Scientist: The target is the DUF5643 domain-containing protein from an unclassified Paraclostridium.

Target sequence: MNGEWVFEFKTDRKDLELDTKSLKLNQSFELGKDETITLKEYRTNALGPNIIYDRNIHNKDLVSYDIKLLGKDNLGNDVEFYLINANENKGKLTLSNLEENLDKNATELKLVPYAAKQPNTSGKMSDDFKKIGDAFTINLNELK

Starting antibody, heavy (H:) and light (L:) variable domains, each numbered sequentially: VH: EVQLVESGGGLVQPGGSLRLSCAASGFTIYKYYMHWVRQAPGKGLEWVASILPLAGATYYADSVKGRFTISADTSKNTAYLQMNSLRAEDTAVYYCARGTVNGFLPYWGQGTLVTVSS VL: DIQMTQSPSSLSASVGDRVTITCRASQSVLWLLAWYQQKPGKAPKLLIYSAYHLASGVPSRFSGSRSGTDFTLTISSLQPEDFATYYCQQGLSDLLTFGQGTKVEIK

All structures here, and every effect on binding we discuss, come from a prediction model; none has been measured in a laboratory.

Scientist: The first design carries H:Tyr32Arg, in CDR-H1. Is it a stronger or weaker binder than the baseline, which for now is the starting antibody?

Colleague: Weaker, by prediction. H:Tyr32 lies against target Glu100, while H:Arg32 makes only slight contact with target Glu99. The modelled pose also shifts, and H:Asn102 and L:Ser50 lose hydrogen bonds to the backbone of target Leu95 and Ser96. Arginine's charge should suit this acidic patch, so the likely inference is that it doesn't repay those losses. The baseline stays.

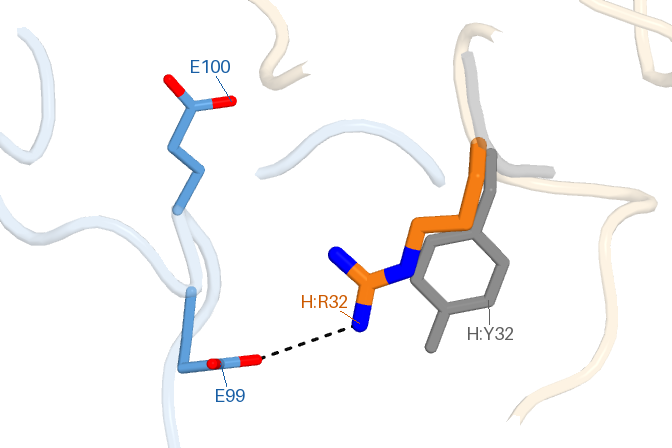
H:Tyr32Arg in close-up, with the old side chain in gray, the new one in orange, and target Glu99 and Glu100 in blue. Throughout, dashed lines are the polar contacts of just the one model drawn; some don't hold up in repeat predictions, and the text doesn't count them.

Scientist: Next is H:Leu52Ser, in CDR-H2. Does it sacrifice binding strength?

Colleague: Yes, a large share of the predicted strength is sacrificed. H:Leu52 rests on target Leu47, a greasy contact. With serine there, the model finds no arrangement it trusts, so there are no new contacts to read. Serine is small and polar, and probably can't replace leucine's hydrophobic contact. The starting antibody remains the baseline.

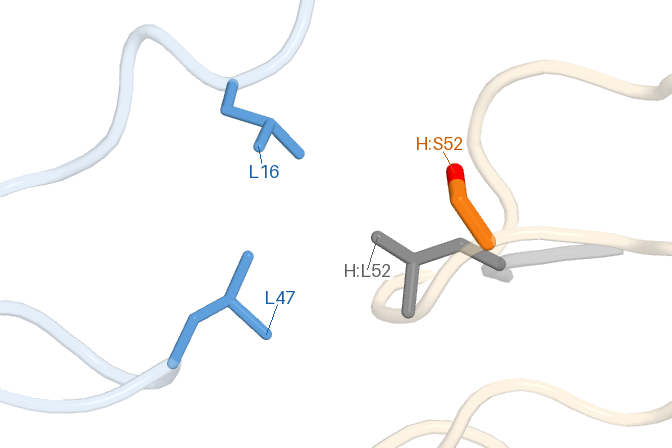
H:Leu52Ser laid onto the earlier design's pose, near target Leu16 and Leu47.

Scientist: The third design pairs H:Leu54Val with L:His53Lys, both in second CDR loops. Do they raise, lower or preserve binding?

Colleague: Together they are predicted to raise it, plainly. H:Val54 keeps the contact with target Leu18. L:His53 hydrogen-bonds to target Glu80; L:Lys53 forms a salt bridge with it and also reaches target Ser96. The pose shifts, and H:Thr100 and H:Asn102 gain contacts with target Glu100, while L:Trp31 loses several of its own. A positive charge facing Glu80 is a plausible source of the gain, but the pair was not separated. Both substitutions enter the new baseline.

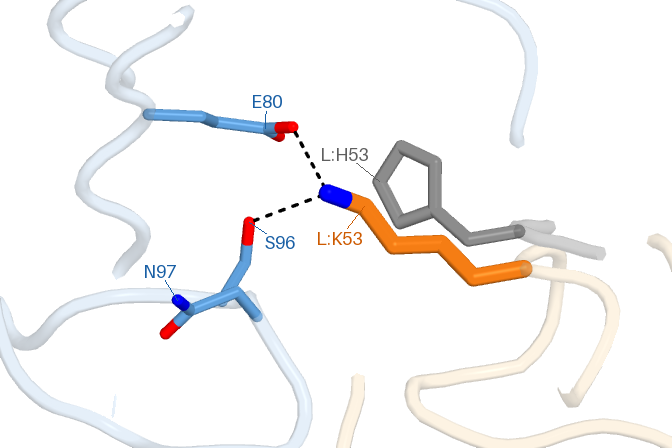
L:His53Lys in close-up, with target Glu80, Ser96 and Asn97.

Scientist: Back to position 52, now with H:Leu52Val. Would that compromise the binder's hold on the target?

Colleague: Yes, the hold is expected to weaken, though less drastically than with serine. H:Val52 still touches target Leu47 and even adds Leu16, so its own contacts don't explain the loss. Elsewhere, L:Trp31 gives up its contact with target Lys68. Valine is hydrophobic but shorter than leucine, and perhaps fills the space less well. The baseline is unchanged.

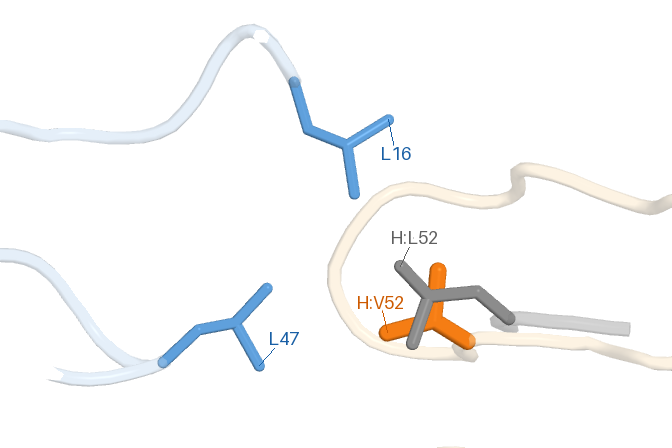
H:Leu52Val in close-up, beside target Leu16 and Leu47.

Scientist: The fifth design combines H:Tyr33Lys in CDR-H1 with H:Thr100Phe in CDR-H3. Is binding diminished?

Colleague: Yes, greatly diminished in the prediction. H:Tyr33 has no steady target contact to lose, but H:Thr100 both touches and hydrogen-bonds to target Glu100. Phenylalanine's side chain cannot make that hydrogen bond, which may contribute. The model offers no dependable pose for the pair, so the damage can't be divided between them. The baseline holds.

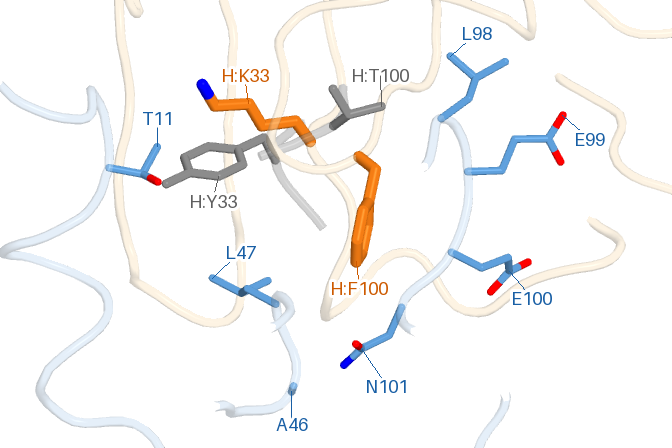
H:Tyr33Lys and H:Thr100Phe in close-up, with target residues including Ala46, Leu47, Glu99 and Glu100.

Scientist: What happens to affinity when L:Leu30Tyr is introduced in CDR-L1?

Colleague: Predicted affinity rises, plainly. L:Leu30 sits against target Leu83 and Ile84. L:Tyr30 keeps both, extends to Asn85, and adds a hydrogen bond to the backbone of target Ala86. H:Lys31 also picks up a contact with target Ala46. Tyrosine probably helps by combining a broad aromatic ring with a polar group. L:Tyr30 joins the baseline.

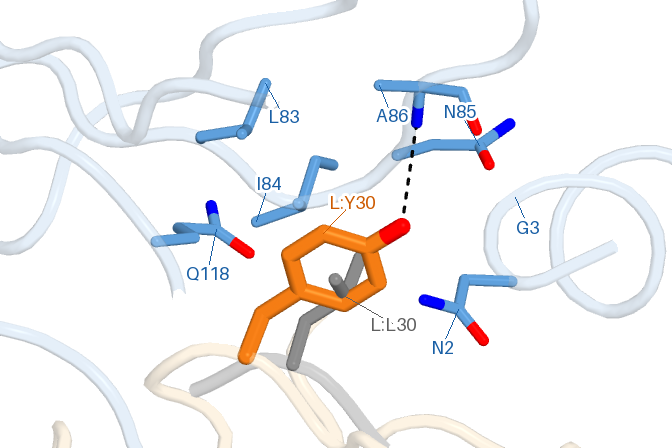
L:Leu30Tyr in close-up, with target Leu83, Ile84, Asn85 and Ala86 among the residues drawn.

Scientist: Now H:Tyr59Thr and L:Ser50Thr together, one in CDR-H2 and one in CDR-L2. Is this design stronger or weaker than the baseline?

Colleague: Weaker, according to the model. H:Tyr59 only grazes target Arg13 and Leu16, and H:Thr59 has no steady contact. L:Thr50 keeps its hydrogen bond to the backbone of target Ser96 but loses the one to target Tyr82. Away from the edits, H:Leu52 loses target Leu47. The smaller threonine at 59 may leave a gap, but neither substitution can be blamed alone. Neither is kept.

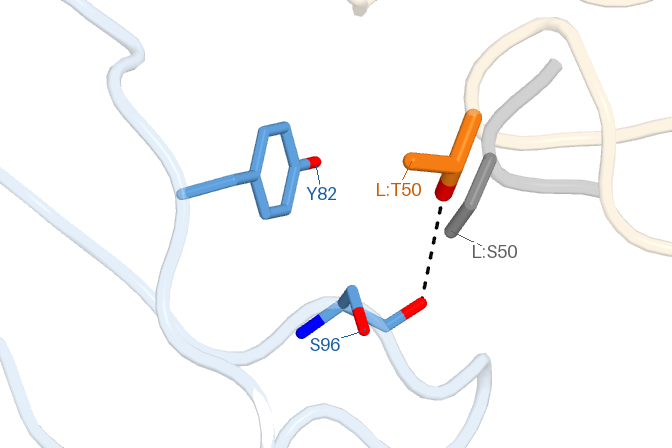
L:Ser50Thr in close-up, with target Tyr82 and Ser96.

Scientist: The eighth design brings H:Ala55Tyr in CDR-H2 and L:Lys53Ile in CDR-L2. Does it sacrifice binding strength?

Colleague: Yes, the predicted sacrifice is large. H:Tyr55 still touches target Leu16, as H:Ala55 does. L:Ile53 stays against target Ser96 but loses the hydrogen bond there and the salt bridge with target Glu80. The pose shifts too, and H:Val54 comes away from target Leu18. Losing the charge opposite Glu80 probably hurts, though tyrosine's bulk at 55 could matter as well. The baseline keeps H:Ala55 and L:Lys53.

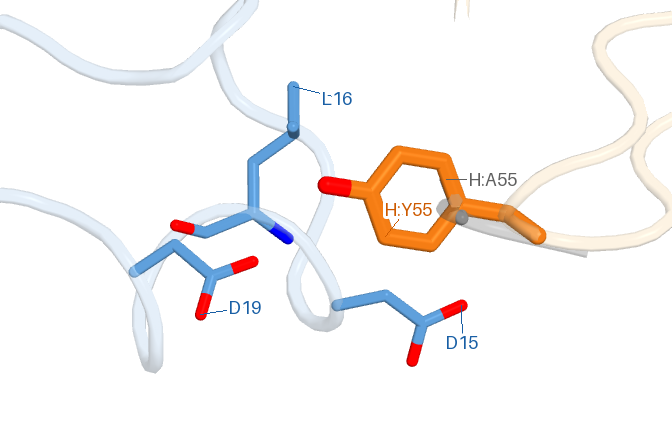
H:Ala55Tyr in close-up, with target Asp15, Leu16 and Asp19.

Scientist: L:Leu92Lys, in CDR-L3, comes next. Does it raise, lower or preserve binding?

Colleague: It raises it, plainly, in the prediction. L:Leu92 makes only marginal contact with target Ile84, whereas L:Lys92 lies against target Asn85. A long polar side chain may suit that polar neighbor better than leucine does, but one changed contact is thin evidence for the gain. L:Lys92 is carried forward.

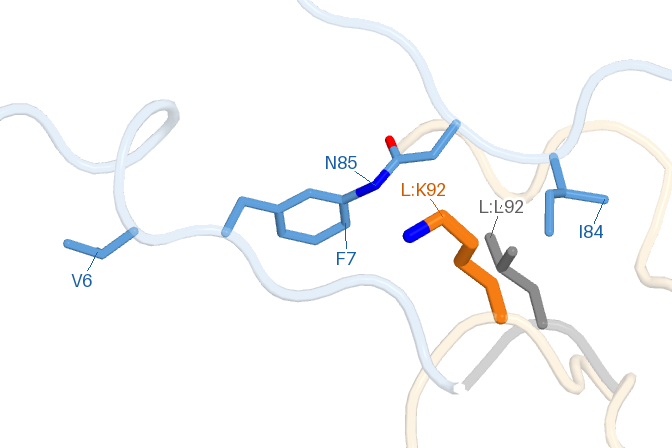
L:Leu92Lys in close-up, with target Ile84 and Asn85 among the residues drawn.

Scientist: Would H:Pro106Met, in CDR-H3, compromise the hold?

Colleague: Unlikely; the modelled hold stays about the same. H:Pro106 lightly meets target Leu98, and H:Met106 makes a fuller contact with it. Methionine is hydrophobic and flexible, so it is plausibly tolerated beside a leucine, yet the extra contact brings no predicted gain. The baseline keeps proline.

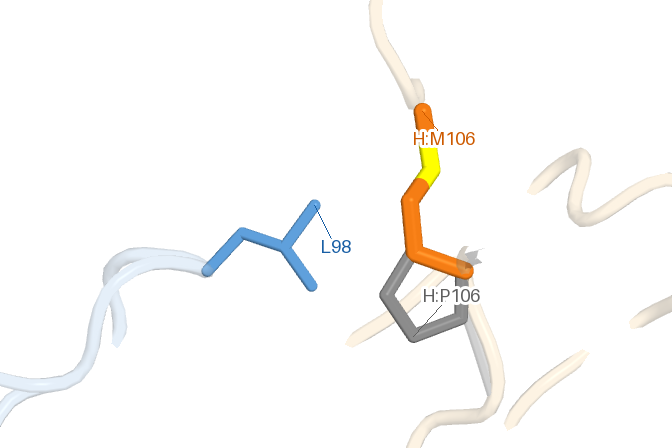
H:Pro106Met in close-up, beside target Leu98.

Scientist: The next design joins H:Asn102Leu in CDR-H3 and L:Ser50Lys in CDR-L2. Is binding diminished?

Colleague: Yes, severely, by prediction. H:Asn102 hydrogen-bonds to the backbone of target Leu95 and to target Glu100; H:Leu102 loses all of that and touches target Thr94 instead. L:Lys50 gains a salt bridge with target Glu80, but the pose shifts and H:Phe104 loses target Leu98. Leucine's inability to replace asparagine's polar contacts is a likely factor, although the pair leaves the shares unknown. The baseline stands.

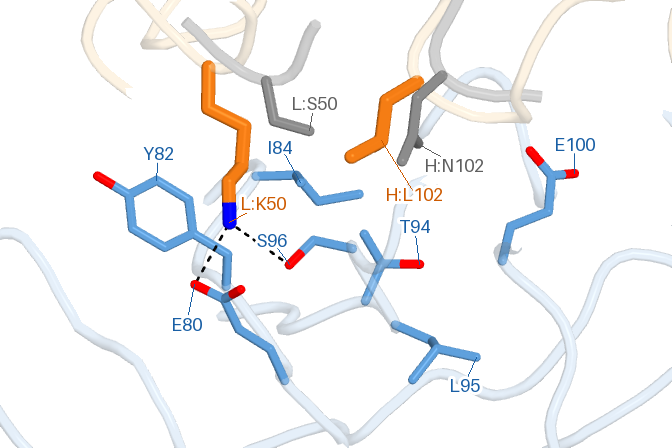
H:Asn102Leu and L:Ser50Lys in close-up, with target residues including Glu80, Tyr82, Leu95 and Glu100.

Scientist: What happens to affinity with H:Asn102Asp alone?

Colleague: Predicted affinity falls, plainly. H:Asp102 hydrogen-bonds to target Tyr82, but the contacts with target Leu95 and Glu100 disappear. Aspartate is close to asparagine in size but negatively charged, so repulsion from Glu100 is a reasonable inference. Asparagine stays in the baseline.

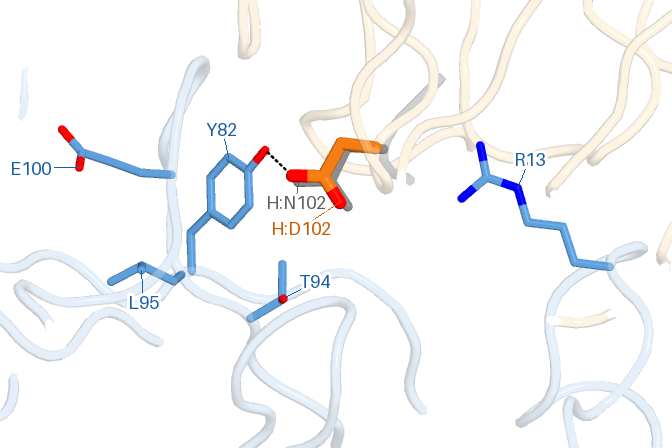
H:Asn102Asp in close-up, with target Tyr82, Leu95 and Glu100 among the residues drawn.

Scientist: L:Tyr30Arg returns to CDR-L1. Is it stronger or weaker than the baseline?

Colleague: Much weaker, in the model's estimate. L:Arg30 forms a salt bridge with target Asp66 and keeps Leu83 and Ile84, but loses Asn85 and the hydrogen bond to the backbone of Ala86. The pose shifts, and neighboring L:Trp31 loses contacts with target Asp66, Lys68 and Phe129. The new charge pair apparently doesn't make up for what is displaced. L:Tyr30 remains.

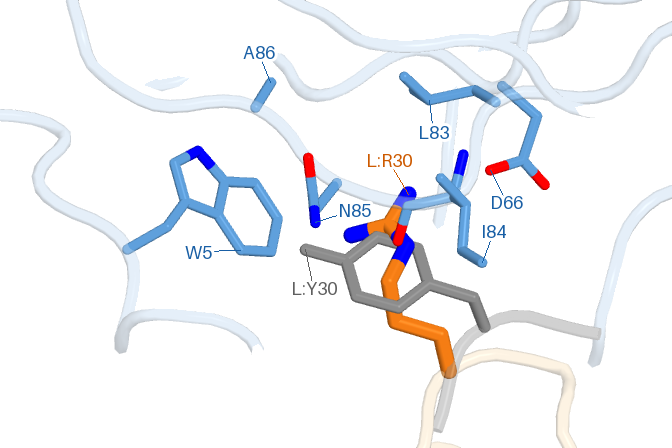
L:Tyr30Arg in close-up, with target Asp66, Leu83, Ile84, Asn85 and Ala86 among the residues drawn.

Scientist: Does H:Leu52Met sacrifice binding strength?

Colleague: No, predicted strength is preserved, at about the baseline's level. H:Met52 keeps the contact with target Leu47. Methionine is long and hydrophobic like leucine, which probably explains why it is tolerated where serine and valine are not. With no gain, the baseline keeps leucine.

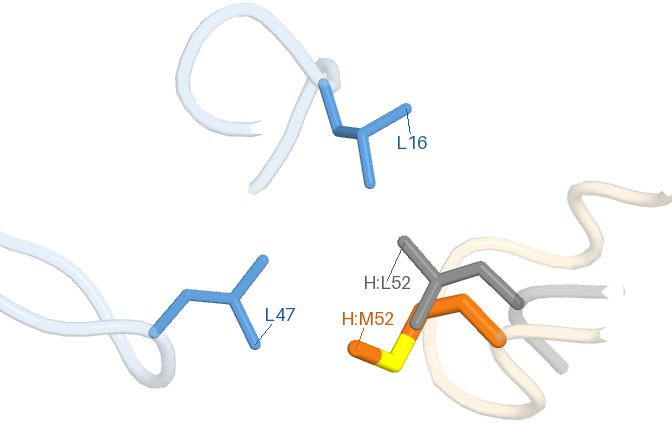
H:Leu52Met in close-up, with target Leu16 and Leu47.

Scientist: Now L:Tyr30Pro with L:Gly91Leu, in CDR-L1 and CDR-L3. Do they raise, lower or preserve binding?

Colleague: They lower it heavily, by prediction. L:Pro30 touches target Phe7 and Ile84 but loses Leu83, Asn85 and the hydrogen bond to Ala86. L:Gly91 makes a hydrogen bond to target Lys10 through its own backbone, and L:Leu91 has no steady contact. The pose shifts as well. Proline lacks tyrosine's ring and polar group, a likely part of the loss, but the two effects are not separated. The baseline is unchanged.

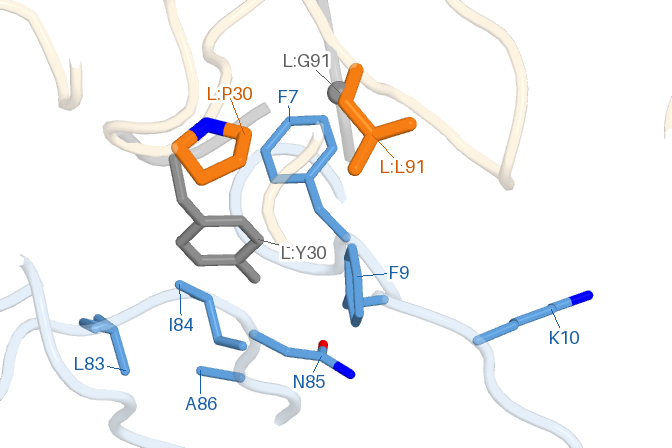
L:Tyr30Pro and L:Gly91Leu in close-up, with target residues including Lys10, Leu83, Ile84 and Ala86.

Scientist: Would L:Trp31Phe, also in CDR-L1, compromise the hold?

Colleague: Unlikely; the hold is predicted to stay about the same. L:Phe31 loses the hydrogen bond to target Asp66 and the contact with Met125, but still meets Asp66, Lys68, Tyr82 and Phe129. Retaining an aromatic ring is probably enough here. Tryptophan stays in the baseline.

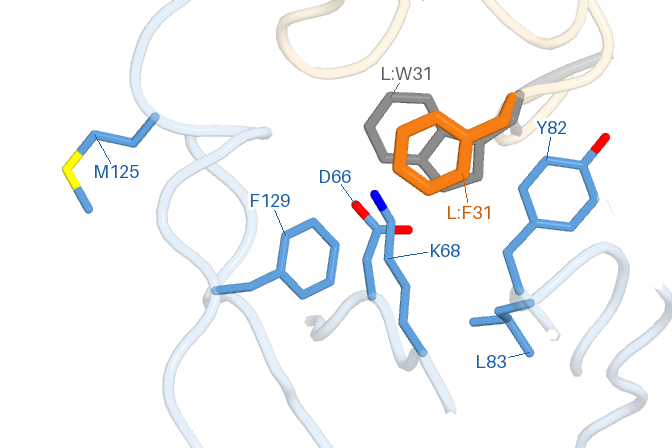
L:Trp31Phe in close-up, with target Asp66, Lys68, Tyr82, Met125 and Phe129 among the residues drawn.

Scientist: The last design has H:Ala55Lys in CDR-H2 and H:Pro106Met in CDR-H3. Is binding diminished?

Colleague: Yes, very much so in the prediction. H:Ala55 sits on target Leu16, and the model gives no reliable pose for the double variant. Since H:Pro106Met alone is about neutral on this same baseline, suspicion falls on lysine, whose long, charged side chain seems a poor match for Leu16. An interaction between the two can't be excluded. Neither is adopted.

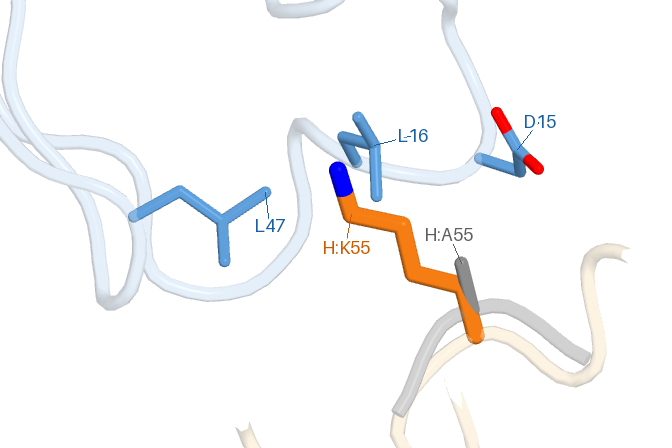
H:Ala55Lys laid onto the earlier design's pose, with target Asp15, Leu16 and Leu47.

Scientist: So which design finishes as the overall best?

Colleague: The baseline with H:Leu54Val, L:His53Lys, L:Leu30Tyr and L:Leu92Lys. It is predicted to bind far better than the starting antibody.

Final design: VH: EVQLVESGGGLVQPGGSLRLSCAASGFTIYKYYMHWVRQAPGKGLEWVASILPVAGATYYADSVKGRFTISADTSKNTAYLQMNSLRAEDTAVYYCARGTVNGFLPYWGQGTLVTVSS VL: DIQMTQSPSSLSASVGDRVTITCRASQSVYWLLAWYQQKPGKAPKLLIYSAYKLASGVPSRFSGSRSGTDFTLTISSLQPEDFATYYCQQGKSDLLTFGQGTKVEIK

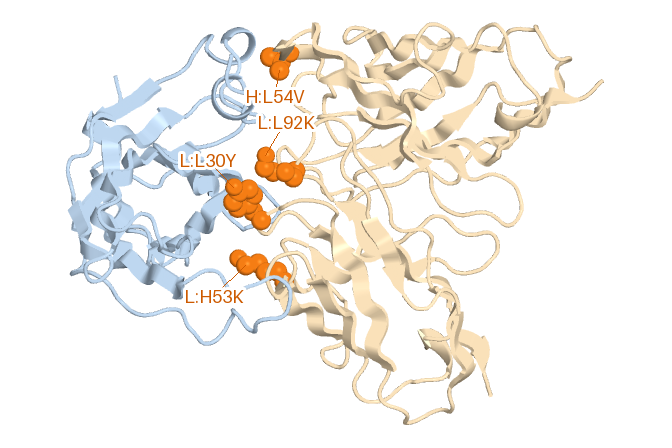
The whole final complex, with the target in pale blue, the binder in pale orange, and side chains that differ from the start as orange spheres.

Scientist: What does this target want from a binder?

Colleague: On the heavy chain, the predictions favor a long hydrophobic side chain at H:52, against target Leu47: leucine or methionine, not valine, and least of all serine. H:55 appears to want something small beside target Leu16; tyrosine and lysine both appear in much weaker designs, though each came with a partner. H:102 favors asparagine, neutral and polar, near target Leu95 and Glu100. Aspartate is worse there, and leucine fails in a pair. Keeping H:Tyr32 is favored over arginine, and H:106 tolerates proline or methionine.

On the light chain, L:30 favors tyrosine, which spans target Leu83 to Ala86. Leucine is weaker, arginine much worse, and proline fails in a pair. L:31 accepts tryptophan or phenylalanine, so an aromatic ring is the safe choice. L:53 seems to want a positive charge facing target Glu80, but both tests of that position were paired. L:92 favors lysine over leucine, near target Asn85.

What to avoid is trading an established contact for a new charge pair. Arginine at L:30 gains a salt bridge and still loses badly, so judge a substitution by what the whole interface keeps.